# Side-chain swaps in a nanobody against a lipocalin-like protein

The target was a lipocalin-like domain-containing protein from an Acidobacteriota bacterium.

Target sequence: MLAMSVVPSSVRAACTNHTGAGTWGFSTSGSIPAIGAVAATGIFTQDVSGKITGKQTRSLNGDIADETFTGTGTINPDCTGTATIQVFESGVLVRTTTLNVVYDDGGREARAVFTSLVLADGTSLPTIITFEARRVFPKKSD

Starting nanobody, numbered sequentially along the chain: QVQLVESGGGLVQVGGSLRLSCVVSGSITIVIYMGWYRQAPGKRREMVADISLGGSIDYAGSVKGRFTISRDNAKKTSYLQMNNVKPEDTGVYYCRLLSMRTYWGQGTQVTVSS

Computed backbone of the complex, before any changes:
Amino acid sequence: MLAMSVVPSSVRAACTNHTGAGTWGFSTSGSIPAIGAVAATGIFTQDVSGKITGKQTRSLNGDIADETFTGTGTINPDCTGTATIQVFESGVLVRTTTLNVVYDDGGREARAVFTSLVLADGTSLPTIITFEARRVFPKKSD
Amino acid sequence: QVQLVESGGGLVQVGGSLRLSCVVSGSITIVIYMGWYRQAPGKRREMVADISLGGSIDYAGSVKGRFTISRDNAKKTSYLQMNNVKPEDTGVYYCRLLSMRTYWGQGTQVTVSS
């Protein structure tokens, strides 16, 4: 027989998939050693299932382009999470990235670092890129 | 369509010099790596030199100190300066470009004669 544990009532409020749901403005900055300095800014939505859709303007060592992206995110009770993002230029997949994320300020802000970048042909590039996001439309505070 | 056109190949005497060029034509957004590979008869294609947009350069040990790779990002062109050439440098030299995917040139013959 399996014993079931009950979590004590003193457990603090935790993050859920709803924590990431909404519309977010963001920026990224850092470097890709094979490319140089990089930055981006954009907007995305995340739904309660963790589906991500967005667009950005990015600079890769001064080469400017507009991109769209789709992806998925998972949020842990401790307000950490991960995301996997497919990035497109003119509808063509150009790279896939992964991120480790932290949600803070009551879920109004998020911070992350890129953990991988793989080009469409499977080439992996090291990255040193941070991500900062804030809700475009903050939820009403109590 | 993206095309890579090599030029500058040909016959060169042992100890001489040759400069290869590779020009990228067509619509391409960013060129991350430009490089040169070579294939001698009966051998596998091997890397000779590679240069990243970020400035990193890599050479095969057999050409280090003799060959120099450079790139002109405005012209989307790479150059391979081959100095003090040896008979083992004979082969077909291929331009390679990594953008969001890999592209190859048709190759240019380099023949080192005594």

Every structure and every effect on binding described here came from computer prediction, not from measurement.

## Ser99 to Leu and Thr102 to Arg

Swapping Ser99 to Leu and Thr102 to Arg, both in the nanobody's CDR3, made predicted affinity far lower. Ser99 had only grazed the target's Leu119, while Thr102 had hydrogen-bonded to the target's Asp121. Arginine can pair with aspartate, but this mutant had no reliable pose, and neither swap could be blamed individually. The starting sequence remained the working design.

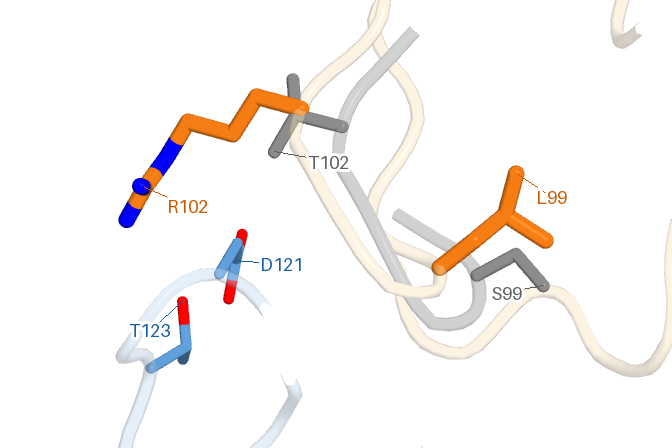
Thr102 to Arg and Ser99 to Leu near target Asp121 and Thr123, with old side chains in gray, new ones in orange and target residues in blue. Each close-up shows one of several predicted models, with close polar atoms joined by dashes; the text follows the consensus of the predictions, so the two can differ.

## Ile32 to Leu

Predicted binding was sharply reduced by Ile32 to Leu in CDR1. The isoleucine had rested against the target's Ala34 and Ile35, whereas the mutant could not be placed with confidence. Leucine is the same size but branches farther from the backbone, so shape probably mattered here. Ile32 stayed.

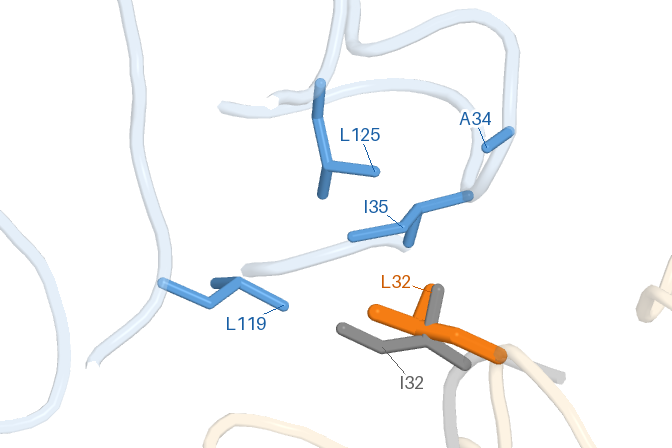
Ile32 to Leu, with target Ala34, Ile35, Leu119 and Leu125.

## Ile32 to Ala

With Ile32 to Ala, predicted affinity was much lower, and no dependable binding arrangement emerged. Alanine offers only a methyl group, which may have been too little to cover the target's nonpolar Ala34 and Ile35. The swap was discarded.

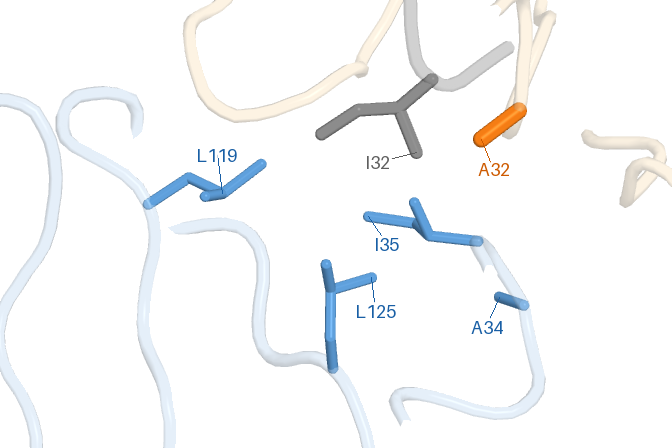
Ile32 to Ala beside target Ala34, Ile35, Leu119 and Leu125.

## Ile32 to Val and Arg101 to Leu

Pairing Ile32 to Val with Arg101 to Leu in CDR3 left predicted binding essentially unchanged. Val32 kept the target's Ile35 and exchanged Ala34 for Leu125. Leu101 met target Val92, where the arginine had held no lasting contact. The nanobody's Ile30 also reached target Ile35, and its Met100 reached target Leu60.

In CDR2, however, Ser52 lost its contact with target Ala34, and Leu53 lost both its backbone hydrogen bond to Ala34 and its packing against Ile35. Gains and losses may have cancelled, and neither swap was kept.

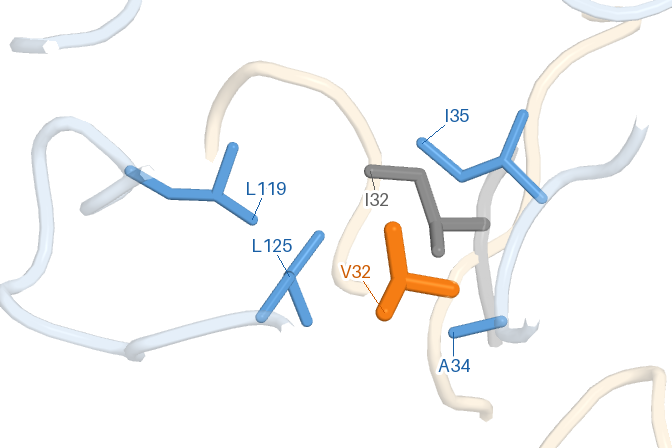
Ile32 to Val among target Ala34, Ile35, Leu119 and Leu125.

## Leu53 to Glu

Leu53 to Glu, in CDR2, lowered predicted affinity. The leucine had lain against the target's Ile35 while its backbone hydrogen-bonded to that of Ala34. The mutant's pose was uncertain, but a charged carboxylate would plausibly be a poor substitute on this nonpolar surface. The working design kept Leu53.

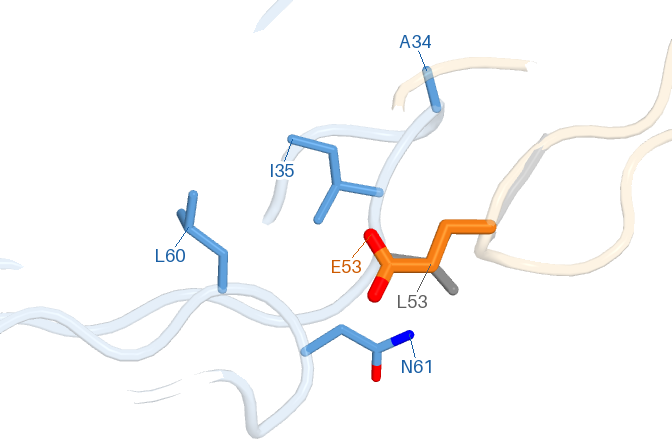
Leu53 to Glu, laid onto the earlier design's pose, with target Ala34, Ile35, Leu60 and Asn61.

## Leu53 to Ile

Predicted binding was reduced when Leu53 was swapped to Ile, and this mutant also lacked a trustworthy pose. Hydrophobicity alone was evidently not enough. Branching next to the main chain may have disturbed the backbone pairing with target Ala34 or the fit against Ile35. The swap was not adopted.

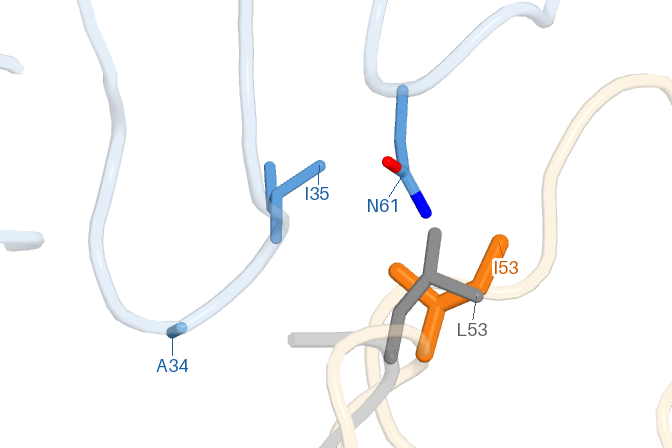
Leu53 to Ile next to target Ala34, Ile35 and Asn61.

## Gly54 to Ala

Gly54 to Ala, in CDR2, improved predicted binding. Glycine had contributed a backbone hydrogen bond to the backbone of the target's Ala34. Alanine preserved that bond and added packing against target Ile35. Its methyl group probably buried a little more nonpolar surface, and it may also have made the loop less flexible. This mutant became the working design.

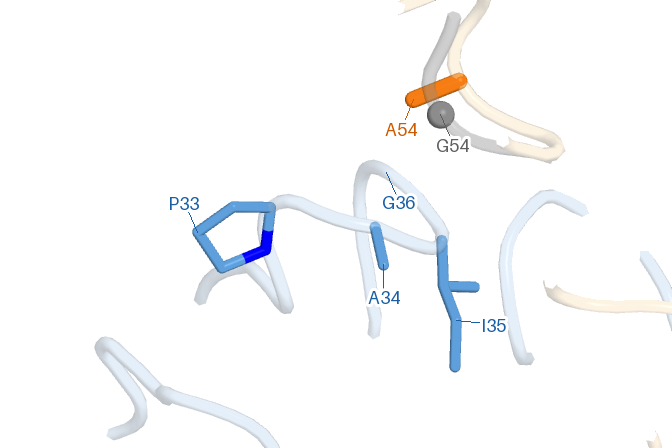
Gly54 to Ala alongside target Pro33, Ala34, Ile35 and Gly36.

## Ile30 to Val

Predicted affinity stayed about level after Ile30 to Val in CDR1. Isoleucine had touched the target's Leu60 and Asp63, and the shorter valine touched only Leu60. That suggested the light contact with Asp63 had been worth little. The working design retained Ile30.

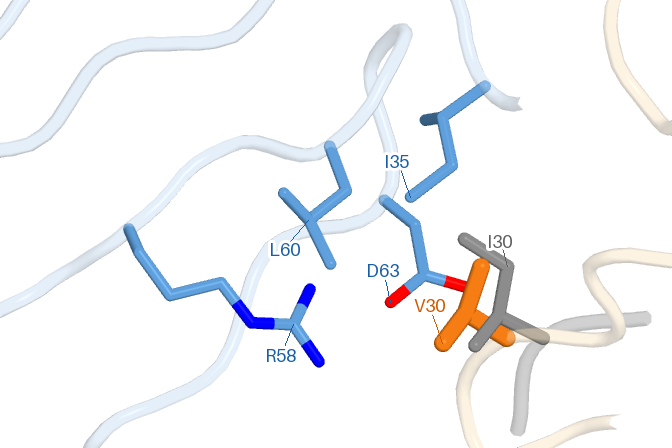
Ile30 to Val, with target Ile35, Arg58, Leu60 and Asp63.

## Ser52 to Val

The CDR2 swap Ser52 to Val gave lower predicted affinity. Both side chains sat against the target's Ala34, so the contacts did not explain the drop. Valine is bulkier and lacks serine's hydroxyl, and either difference could have mattered so close to the target's loop. Ser52 was retained.

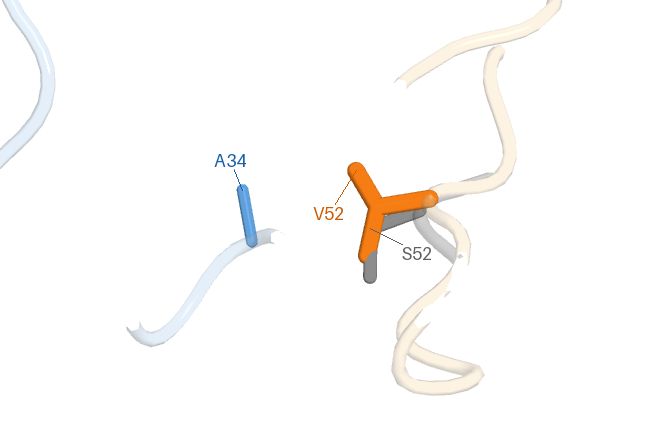
Ser52 to Val beside target Ala34.

## Thr29 to Val and Leu98 to Tyr

Together, Thr29 to Val in CDR1 and Leu98 to Tyr in CDR3 greatly reduced predicted binding. Thr29 had only brushed the target's Asp63, while Leu98 had nestled against the target's Leu119 and Thr123. One swap removed a hydroxyl near an acid, and the other put a large ring into an existing packing site. The mutant had no convincing pose and did not separate these effects, and both swaps were dropped.

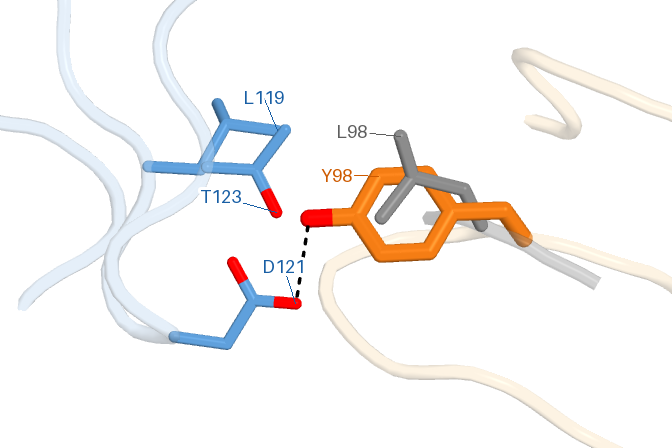
Leu98 to Tyr near target Leu119, Asp121 and Thr123.

## Tyr33 to Leu

Swapping Tyr33 to Leu in CDR1 made predicted affinity lower. The tyrosine had leaned on the target's Ala34, but leucine made no persistent contact with the target, perhaps because it lacked the ring's reach. The nanobody's Ala54 picked up a contact with Ala34, which apparently did not compensate. Tyr33 stayed.

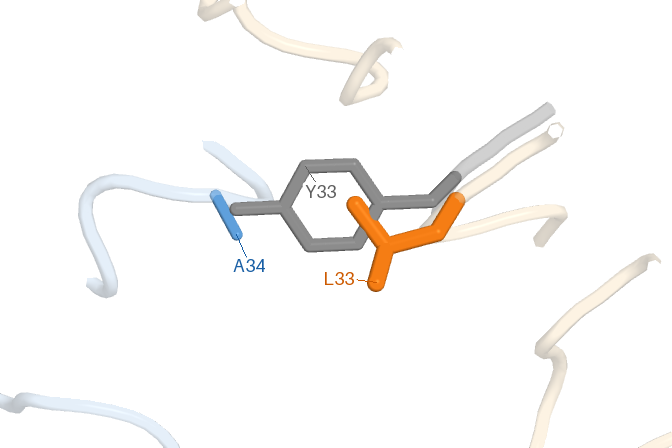
Tyr33 to Leu, with target Ala34.

## Ile32 to Met

Ile32 to Met brought a steep fall in predicted affinity. In place of isoleucine's packing on target Ala34 and Ile35, there was no well-defined pose at all. Methionine is nonpolar but unbranched and flexible, so this mutant again suggested a need for a particular shape. It was set aside.

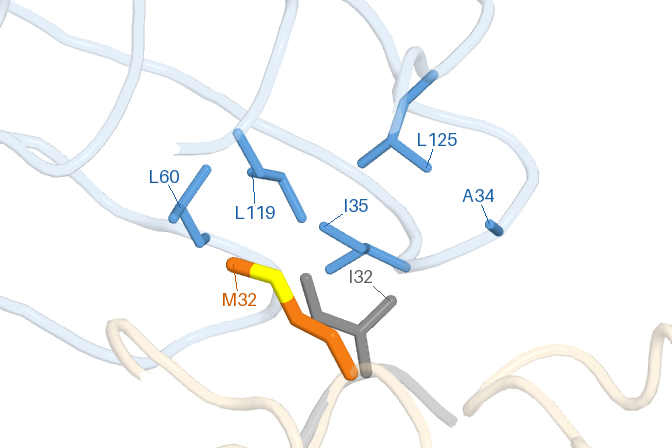
Ile32 to Met among target Ala34, Ile35, Leu60, Leu119 and Leu125.

## Ile32 to Phe

With Ile32 to Phe, predicted binding was reduced. The ring kept the target's Ile35, gave up Ala34 and extended to Leu60 and Leu119. Reaching more hydrophobic residues did not help, possibly because the bulky ring fitted less snugly than a compact, branched side chain. The working design kept Ile32.

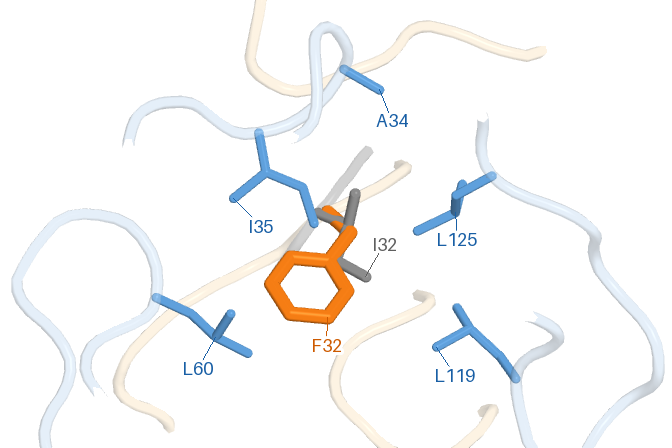
Ile32 to Phe, with target Ala34, Ile35, Leu60, Leu119 and Leu125.

## Ile32 to Val and Thr102 to Tyr

Predicted binding was roughly unchanged by Ile32 to Val combined with Thr102 to Tyr. Val32 held on to the target's Ala34 and Ile35 and added Leu125. Thr102 had made backbone and side-chain hydrogen bonds to target Asp121, whereas Tyr102 only skimmed Asp121 and Thr123. Meanwhile, the nanobody's Met100 gained a backbone-to-backbone hydrogen bond with Asp121 and packing against target Val92, perhaps offsetting the loss.

Neither swap was carried forward. Both mutants containing Val32 had held their ground, hinting that the position preferred the beta-branching that valine shares with isoleucine, although valine was never tested alone.

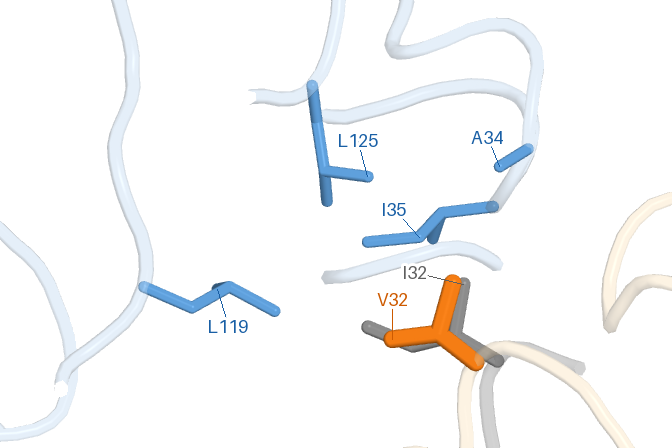
Ile32 to Val beside target Ala34, Ile35, Leu119 and Leu125.

## Ile30 to Leu and Thr102 to Val

Predicted affinity was higher with Ile30 to Leu and Thr102 to Val. Leu30 kept the packing against the target's Leu60 and Asp63 and added a hydrogen bond from its backbone to Asp63. Val102 rested against target Asp121 instead of hydrogen-bonding to it as threonine had.

Elsewhere on the nanobody, Arg96 formed a salt bridge with Asp121, Thr29 gained a hydrogen bond to Asp63, and Ala54 packed against target Ala34. The new polar contacts with the two aspartates may have driven the gain, but the credit could not be divided between the swaps. Both joined Ala54 in the working design.

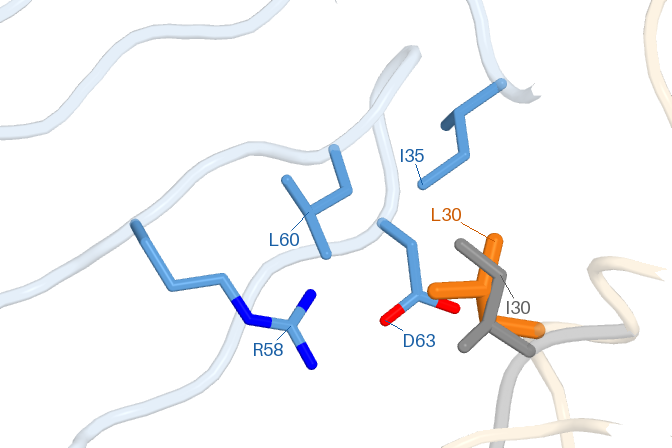
Ile30 to Leu near target Ile35, Arg58, Leu60 and Asp63.

## Leu98 to Tyr

On its own, Leu98 to Tyr reduced predicted binding. Tyrosine still touched the target's Leu119 but lay against Asp121 instead of Thr123. The nanobody's Val102 lost its contact with Asp121, and its Tyr33 lost target Ala34, although Ser52 gained a hydrogen bond to the Ala34 backbone. The larger ring seemed to have displaced other parts of the interface, and Leu98 was kept.

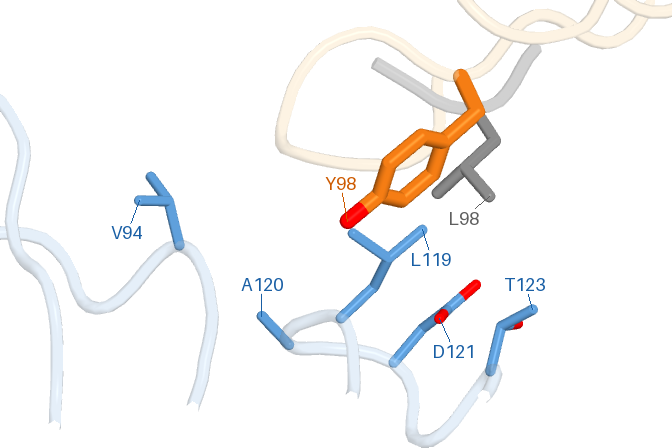
Leu98 to Tyr, with target Val94, Leu119, Ala120, Asp121 and Thr123.

## Ser52 to Lys

Predicted affinity was far lower after Ser52 to Lys. Like serine, lysine touched the target's Ala34, so the contacts left the loss unexplained. Since both nonpolar valine and charged lysine had fared worse, the position probably had room only for a small side chain. The swap was discarded.

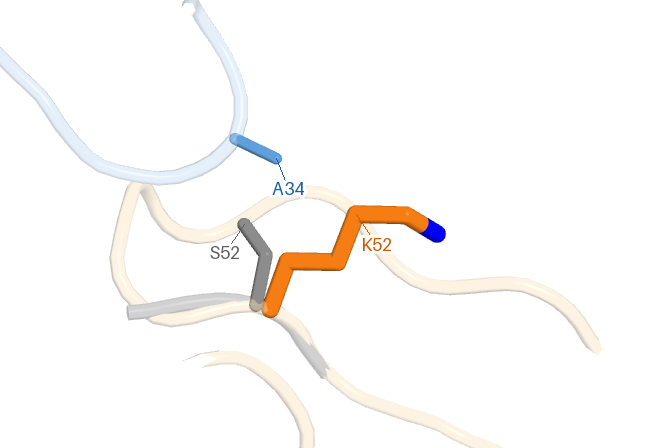
Ser52 to Lys next to target Ala34.

## Ser56 to Ile

Ser56 to Ile, in CDR2, raised predicted affinity. Serine had made no sustained contact with the target, whereas isoleucine packed against the target's Pro33, whose nonpolar ring suits an aliphatic partner. The nanobody's Ser52 also gained a hydrogen bond to the backbone of target Ala34. The swap probably extended CDR2's hold along this loop, and the mutant became the working design.

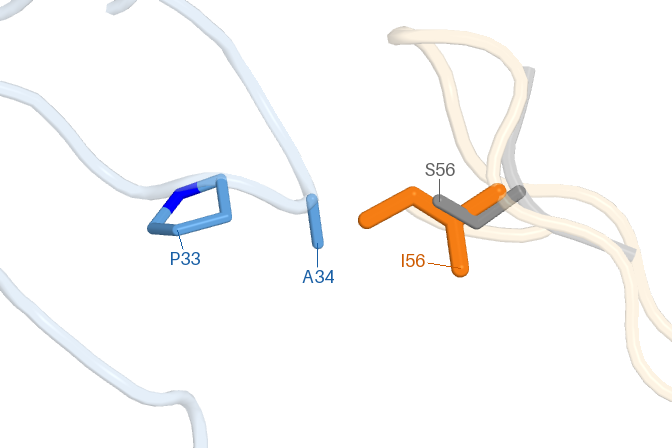
Ser56 to Ile beside target Pro33 and Ala34.

## The resulting design and the target's preferences

The best design overall carried Ile30 to Leu, Gly54 to Ala, Ser56 to Ile and Thr102 to Val. Its predicted affinity was far higher than that of the starting nanobody, and its interface was modelled with confidence.

Final sequence: QVQLVESGGGLVQVGGSLRLSCVVSGSITLVIYMGWYRQAPGKRREMVADISLAGIIDYAGSVKGRFTISRDNAKKTSYLQMNNVKPEDTGVYYCRLLSMRVYWGQGTQVTVSS

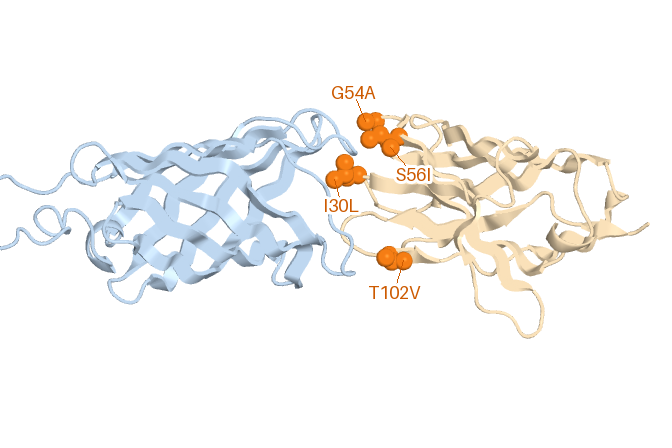
The whole final complex, with the target in pale blue, the nanobody in pale orange and the side chains that differ from the start as orange spheres.

The predictions favored a close fit around the target's loop from Pro33 to Ile35. The nanobody's Leu53 and Ala54 paired their backbones with Ala34, and their side chains supplied nonpolar packing. Position 52 did best with a small serine that could hydrogen-bond to the same backbone, and position 56 with a hydrophobic side chain reaching Pro33. From CDR1, the Tyr33 ring covered Ala34, while position 32 favored a compact, beta-branched residue, with isoleucine finally lying against target Ile35 and Leu119.

Beyond that loop, the predictions favored nonpolar packing flanked by polar partners for the target's aspartates. The nanobody's Leu30 covered target Leu60 and Asp63, Leu98 covered Leu119 and Thr123, and Met100 met Val94. Thr29 hydrogen-bonded to Asp63, and Arg96 formed a salt bridge with Asp121 while Val102 packed against it. Met100 and Arg96 were never swapped, so their importance was inferred from contacts alone.

The predictions argued against larger side chains at nanobody position 52, glutamate or isoleucine at 53, leucine at 33, tyrosine at 98, and alanine, leucine, methionine or phenylalanine at 32. Even conservative swaps at 32 and 53 lowered predicted affinity, so the better prospects lay in preserving those shapes and adding nonpolar contact where a small side chain had left target surface uncovered.